# Substitutions in a nanobody designed against a GIY-YIG protein

The target is a GIY-YIG domain-containing protein from a Dehalococcoidia bacterium.

Target sequence: MARNVYVLLNFTRKERYYGTTEKPVRQRVKEQRSGGTIAIRHWNWARDDIRYRTLATGLPDSKAIEKAHKLESRKPPKGWKTIQTGGR

Starting nanobody, numbered sequentially rather than by an antibody scheme: QVQLQESGGGLVQPGGSLRLSCAASGSTSLIKEMGWYRQPPGKQREWVATITNSGGTAYADSVKGRFAISRDNAKNTVYLQMNDLKPEDTAVYYCNAKRPFLDSWGQGTQVTVSS

Here is the predicted structure of the unmutated complex.
Amino acid sequence: MARNVYVLLNFTRKERYYGTTEKPVRQRVKEQRSGGTIAIRHWNWARDDIRYRTLATGLPDSKAIEKAHKLESRKPPKGWKTIQTGGR
Amino acid sequence: QVQLQESGGGLVQPGGSLRLSCAASGSTSLIKEMGWYRQPPGKQREWVATITNSGGTAYADSVKGRFAISRDNAKNTVYLQMNDLKPEDTAVYYCNAKRPFLDSWGQGTQVTVSS
């Protein structure tokens, strides 16, 4: 199965969120805008400056998960926070 | 890996009710959240409701007060009780189970609200 790795960047709150999806990233992000990602429920999609970037495409599930985990664990830029996806 | 089996869709008149079920099997111990999404005809799939492994619930504004999500942990089954159905609720409803960085989707079940 082909899976993509992406990041959501909230410039208003200086928070980042890593995810994976089997869909085109733009479609997944539109879906997330409707809600359902509990970790970023405090984001205001109408008012916040939220952008996304595709980081990798076409990976096997295990490689996409591994890449997302590694990216999430890296130290964020100064002033930024990484939202934890791993259920903490 | 997690397999999701949905049931309970159908044709119903406006104001009616339906109850959707989603049975999860496989490696279910890693699931943090389960929920429902829907894809109306010609539109993007949108979130409907979520239940966490601690029992917390959340709903899209368009369904609050009409839909209720619940879970039977003994059966690894999540339910969506849909009341006061409206034509705009017509969609394919998908069950979703989330583990860190990976989610699983059911095949979808059609809900049609029409007189």

All structures and changes in binding reported here are computed, not measured.

## 1. Mutant L102I

Following L102I, the binder is predicted to bind about as tightly as the starting design, which remains the incumbent. Both isomers at this CDR3 position rest against target R3 and I65, and isoleucine also reaches D61. Binder F101 gains a backbone-to-backbone hydrogen bond with target T20 but leaves Y18, so the changes may offset one another.

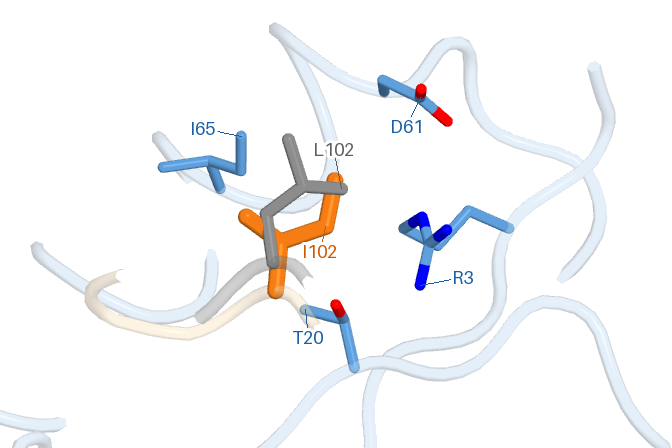
L102I beside target R3, T20, D61 and I65, with the old side chain gray, the new one orange and target residues blue. Dashes in these pictures mark polar contacts in a single prediction; the description keeps to bonds found in a majority of the models.

## 2. Mutant P100I

With P100I, the binder is expected to bind more tightly, and the mutant becomes the incumbent. The CDR3 proline only grazes target I65 and T85, whereas isoleucine lies against the target's C-terminal R88, and binder L102 gains contact with target D61. Added nonpolar surface or a less constrained backbone could account for the gain.

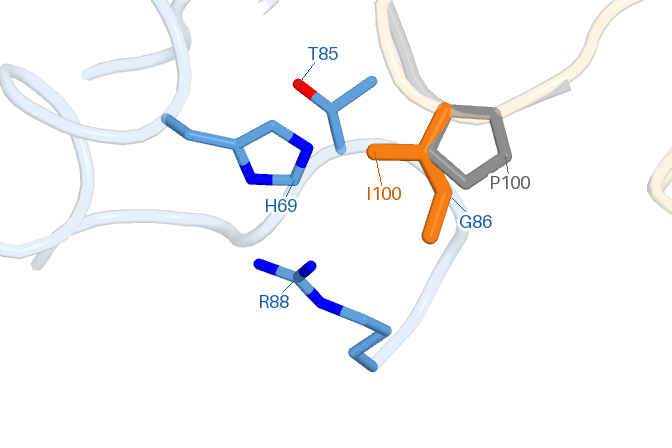
P100I with target H69, T85, G86 and R88.

## 3. Mutant T50K + A58S + F101L

T50K + A58S + F101L appears strongly detrimental to predicted binding and is discarded. No reliable binding mode emerges. In the incumbent's CDR2, T50 contacts target I38 and A58 brushes it. F101 sits between a target strand (Y18, G19) and helix (I65, A68, H69, E72), and also touches T85. Disturbing either site could be responsible.

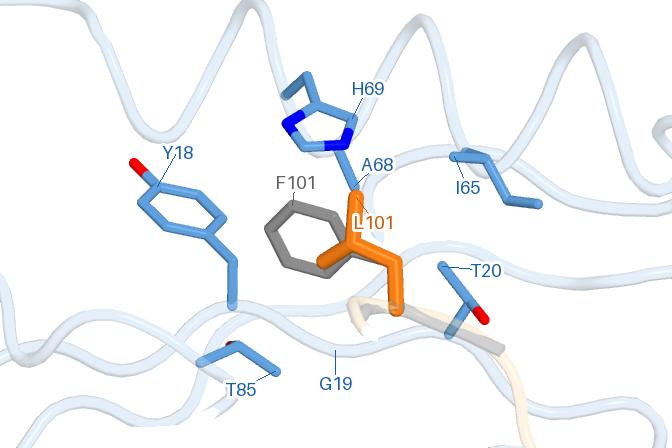
F101L, laid onto the earlier pose, with target Y18, G19, T20, I65, A68, H69 and T85.

## 4. Mutant F101V

F101V greatly weakens predicted affinity and is not retained. The binder adopts a different pose, in which valine touches only target G36. The ring's contacts with the target strand and helix are gone, as is the hydrogen bond to T20. This incumbent seems to rely on the large aromatic side chain for its placement.

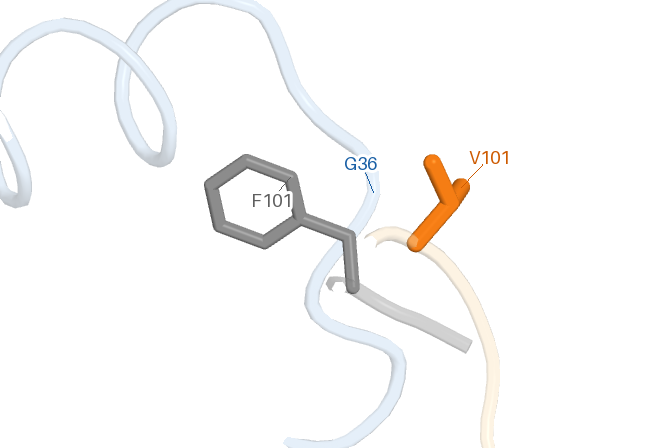
F101V with target G36, the old binder laid onto the new pose.

## 5. Mutant L102S

In the L102S variant, the predicted hold on the target is far weaker, and the incumbent stands. Leucine contacts target R3, D61 and I65, whereas the serine mutant cannot be placed with confidence. In this version of CDR3, leucine's nonpolar surface may be needed to steady the loop.

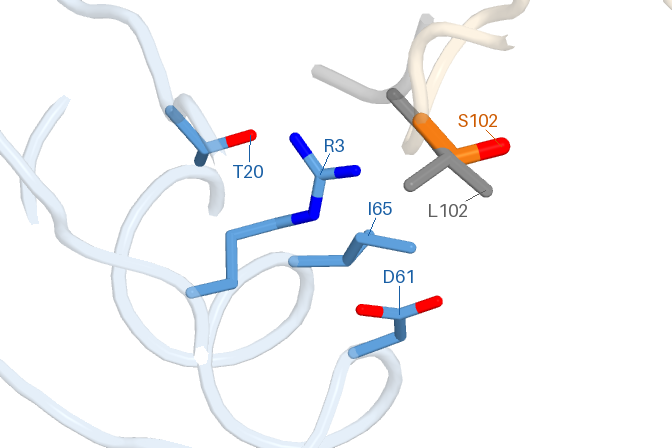
L102S, laid onto the earlier pose, with target R3, T20, D61 and I65.

## 6. Mutant K98L + I100R + F101V

Following K98L + I100R + F101V, the binder is predicted to bind more tightly, and this mutant becomes the incumbent. In CDR3, L98 contacts target T37 and removes a positive charge near R28. R100 hydrogen-bonds to target H69 and Q84 and forms a salt bridge with E72. V101 nestles against target I65, A68 and H69, with backbone hydrogen bonding to T20.

In CDR1, binder K32 gains contact with target T85 and G86, and binder E33 hydrogen-bonds to the backbone of target I38. Binder L102 loses target D61. Because F101V alone is strongly unfavorable, its partners evidently compensate, perhaps as arginine takes over E72 from the ring. This mutant does not separate their contributions.

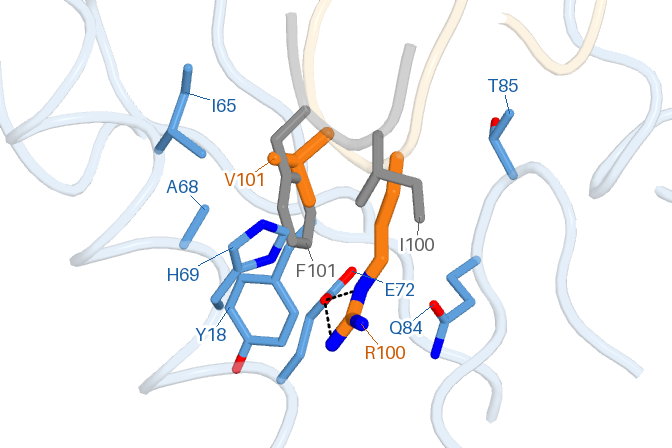
F101V and I100R with target Y18, I65, A68, H69, E72, Q84 and T85.

## 7. Mutant E33L + A58S + V101S

With E33L + A58S + V101S, the binder is expected to bind much less tightly, and the set is dropped. Its placement is uncertain. Leucine cannot reproduce the hydrogen bond from binder E33 to the target I38 backbone. The serines add polarity where binder A58 meets target R41 and binder V101 meets the target helix. Any of these could contribute.

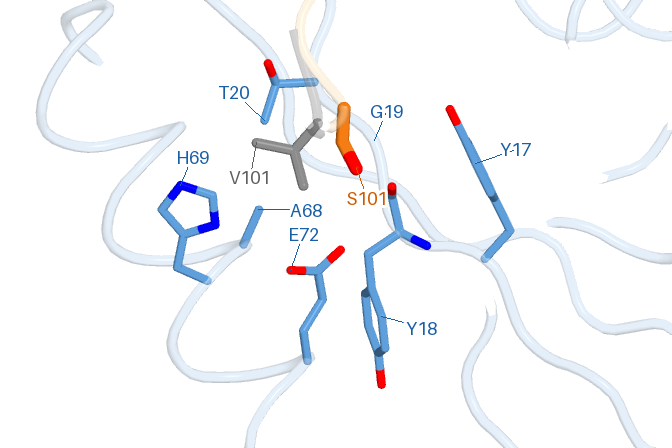
V101S, laid onto the earlier pose, with target Y17, Y18, G19, T20, A68, H69 and E72.

## 8. Mutant R99L + R100G + V101M

R99L + R100G + V101M appears highly detrimental to predicted binding and is not kept. No dependable complex is obtained. Binder R99 only skims target I65 and T85, but glycine at 100 removes the side chain that engages target H69, E72 and Q84. Methionine also lengthens residue 101 against the target helix. The loss of R100 is a plausible cause, though not isolated here.

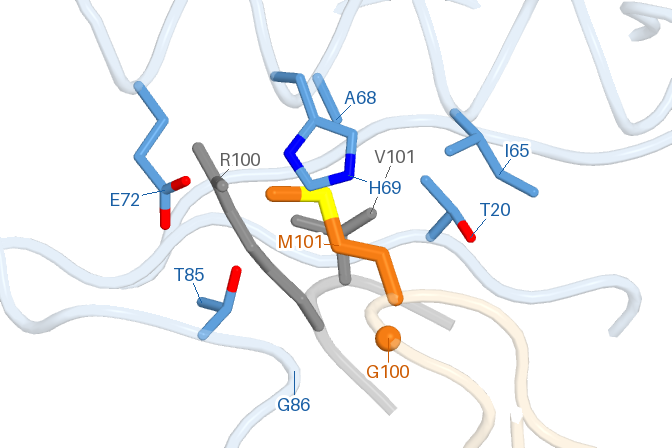
V101M and R100G with target T20, I65, A68, H69, E72, T85 and G86.

## 9. Mutant L98R

L98R sharply lowers predicted affinity, so leucine stays. Arginine trades the contact with target T37 for T85 and, like the original lysine, puts positive charge near target R28. Binder D103 loses its salt bridge with target R3, binder E33 its hydrogen bond to target I38, and binder A58 its contact with target R41. Charge repulsion may unsettle the wider interface.

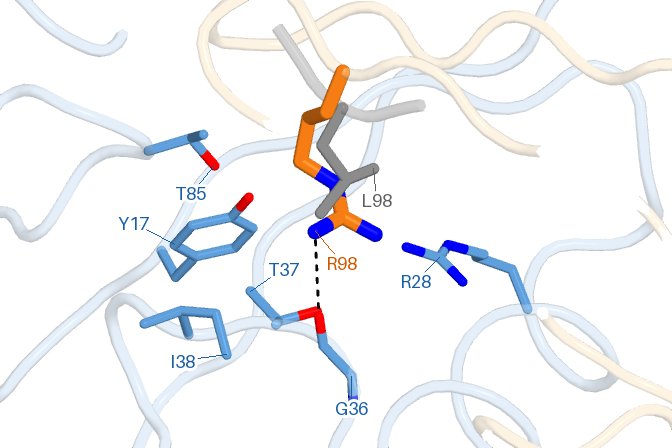
L98R with target Y17, R28, G36, T37, I38 and T85.

## 10. Mutant L102S

In the L102S variant of the current incumbent, the predicted hold is stronger, and the substitution is carried forward. Serine keeps leucine's contact with target I65 and adds a hydrogen bond to R3. Binder R100 loses its hydrogen bond to target Q84, and binder V101 some contact with target T20.

The contrast with mutant 5 shows a dependence on context. Here leucine touches only target I65, so there may be less to lose, and the remodeled CDR3 may hold the loop without it.

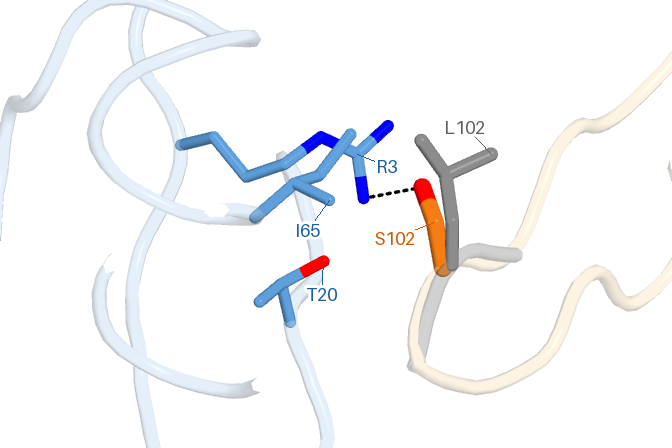
L102S with target R3, T20 and I65.

## 11. Mutant D103N

Following D103N, the binder is predicted to bind far less tightly, and aspartate is retained. This CDR3 residue forms salt bridges with target R3 and R28 and hydrogen-bonds to T21. Asparagine is similar in size but neutral, and the binder shifts to another pose where it touches only target G86. The negative charge thus seems important, despite the nearby target E31.

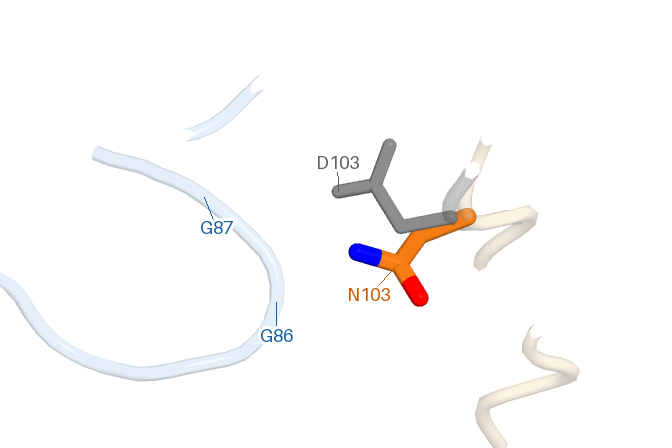
D103N with target G86 and G87, the old binder laid onto the new pose.

## 12. Mutant A58E

With A58E, the binder is expected to bind much less tightly, and the incumbent is unchanged. The CDR2 alanine lightly touches target I38 and R41. Glutamate could in principle pair with that arginine, but makes no persistent target contact. Losing such marginal contacts does not explain so large an effect.

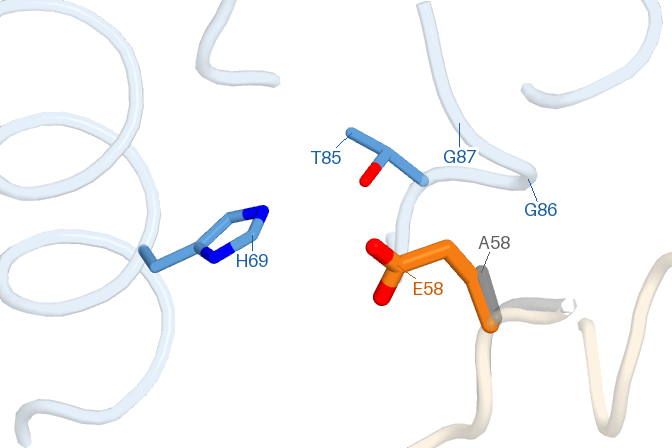
A58E with target H69, T85, G86 and G87, the old binder laid onto the new pose.

## 13. Mutant S102D

S102D appears inconsequential for predicted binding, and serine is kept. Aspartate still contacts target I65, but loses the hydrogen bond to R3 and forms no salt bridge in its place. Binder R100 gains close contact with target E72, which may compensate.

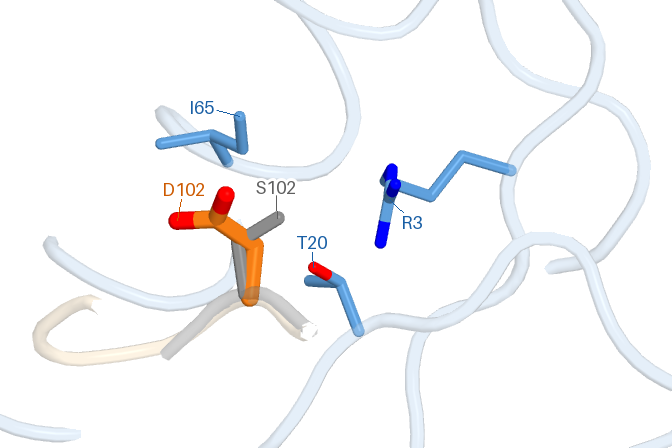
S102D with target R3, T20 and I65.

## 14. Mutant A58V + R100Y + V101I

A58V + R100Y + V101I greatly weakens predicted affinity and is discarded. V58 sits against target I38 and R41. Y100 touches target H69 without arginine's hydrogen bond or its salt bridge to E72. I101 gains target Y18, G19 and T85 but leaves I65 and H69. Binder K32 and E33 lose target T85, and binder L98 loses target T37. The new nonpolar contacts apparently cannot offset these losses.

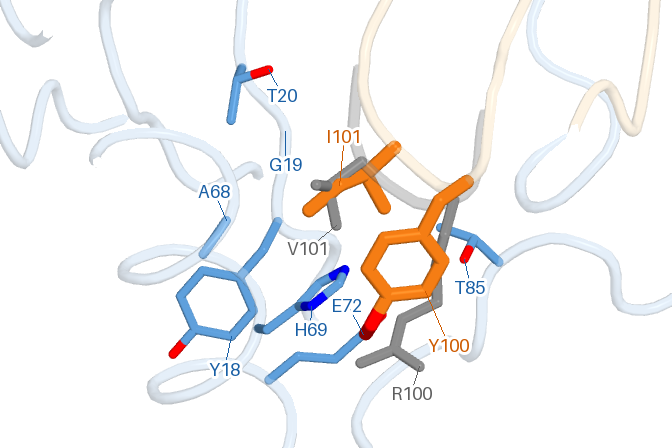
V101I and R100Y with target Y18, G19, T20, A68, H69, E72 and T85.

## 15. Mutant R100Y

In the R100Y variant, the predicted hold is far weaker, so arginine remains. Tyrosine contacts target H69 and G86, but the hydrogen bond to H69 and salt bridge to E72 disappear. Binder K32 and E33 withdraw from target T85. Binder Q1 gains a hydrogen bond to target D61, and binder V101 reaches target Y18 and G19, apparently to little benefit. R100Y alone therefore suffices for a large loss like that of mutant 14.

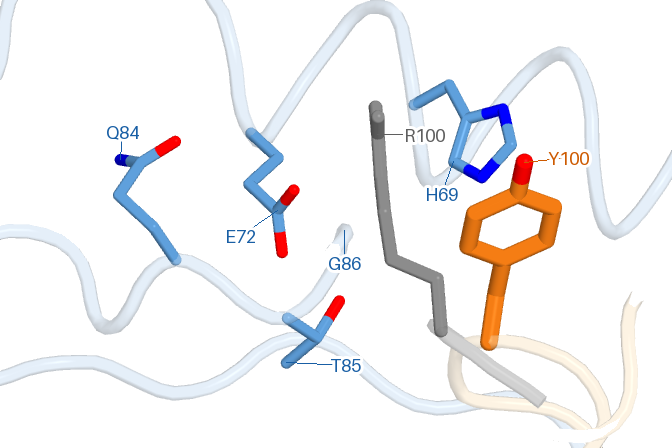
R100Y with target H69, E72, Q84, T85 and G86.

## 16. Mutant R100I

Following R100I, the binder is predicted to bind far less tightly, and the incumbent stands. No well-defined binding mode is found. Isoleucine improves on proline in mutant 2, where F101 is present, but cannot replace arginine's polar interactions with target H69 and E72. With the smaller V101, the loop seems to depend on them.

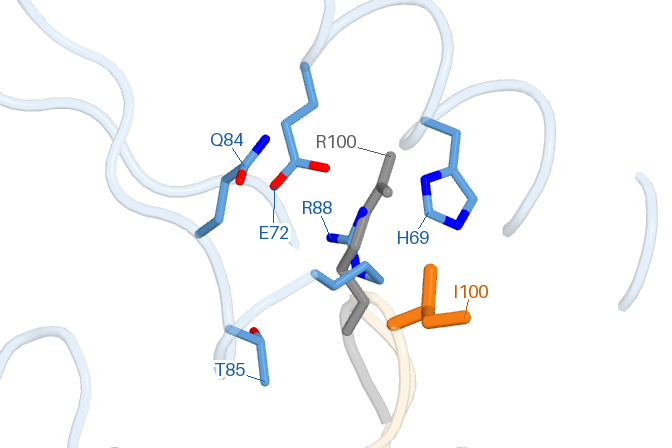
R100I with target H69, E72, Q84, T85 and R88.

## Final design and target preferences

The best design is mutant 10, which differs from the start by K98L + P100R + F101V + L102S. It is predicted to bind far more tightly, with a confidently modeled interface.

Final sequence: QVQLQESGGGLVQPGGSLRLSCAASGSTSLIKEMGWYRQPPGKQREWVATITNSGGTAYADSVKGRFAISRDNAKNTVYLQMNDLKPEDTAVYYCNALRRVSDSWGQGTQVTVSS

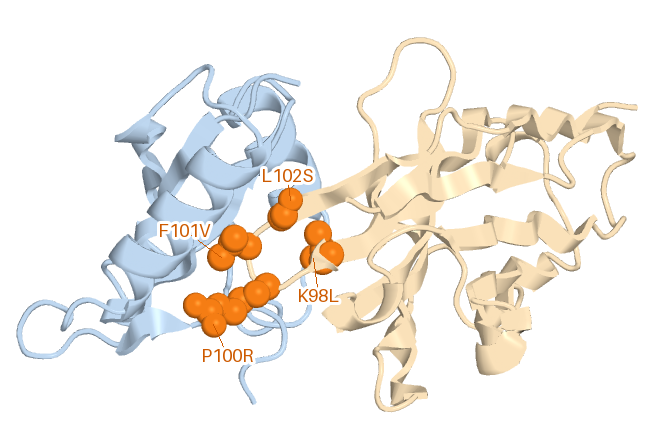
The final complex, with the target pale blue, the binder pale orange and side chains that differ from the start as orange spheres.

The predictions favor an interface carried by binder CDR3. Position 98 suits an uncharged, nonpolar residue against target T37, and position 100 an arginine reaching target H69 and E72. Position 101 needs nonpolar contact with target I65, A68 and H69, with its backbone bonded to T20. Phenylalanine serves in the original loop, and valine in the loop containing L98 and R100. In the latter, position 102 favors serine or aspartate near target R3. Position 103 needs a negative charge between target R3 and R28.

Supporting contacts, none tested individually, join binder K32, E33, T50 and T52 to target I38, T85 and G86. Framework Y37, R45, W47 and W105 cover target E31 and S34 to G36.

The predictions disfavor positive charge at binder position 98, replacement of R100, neutralization of D103 and glutamate at 58. They also warn against carrying results between backgrounds, since the effects at positions 100 to 102 depend on the neighboring residues.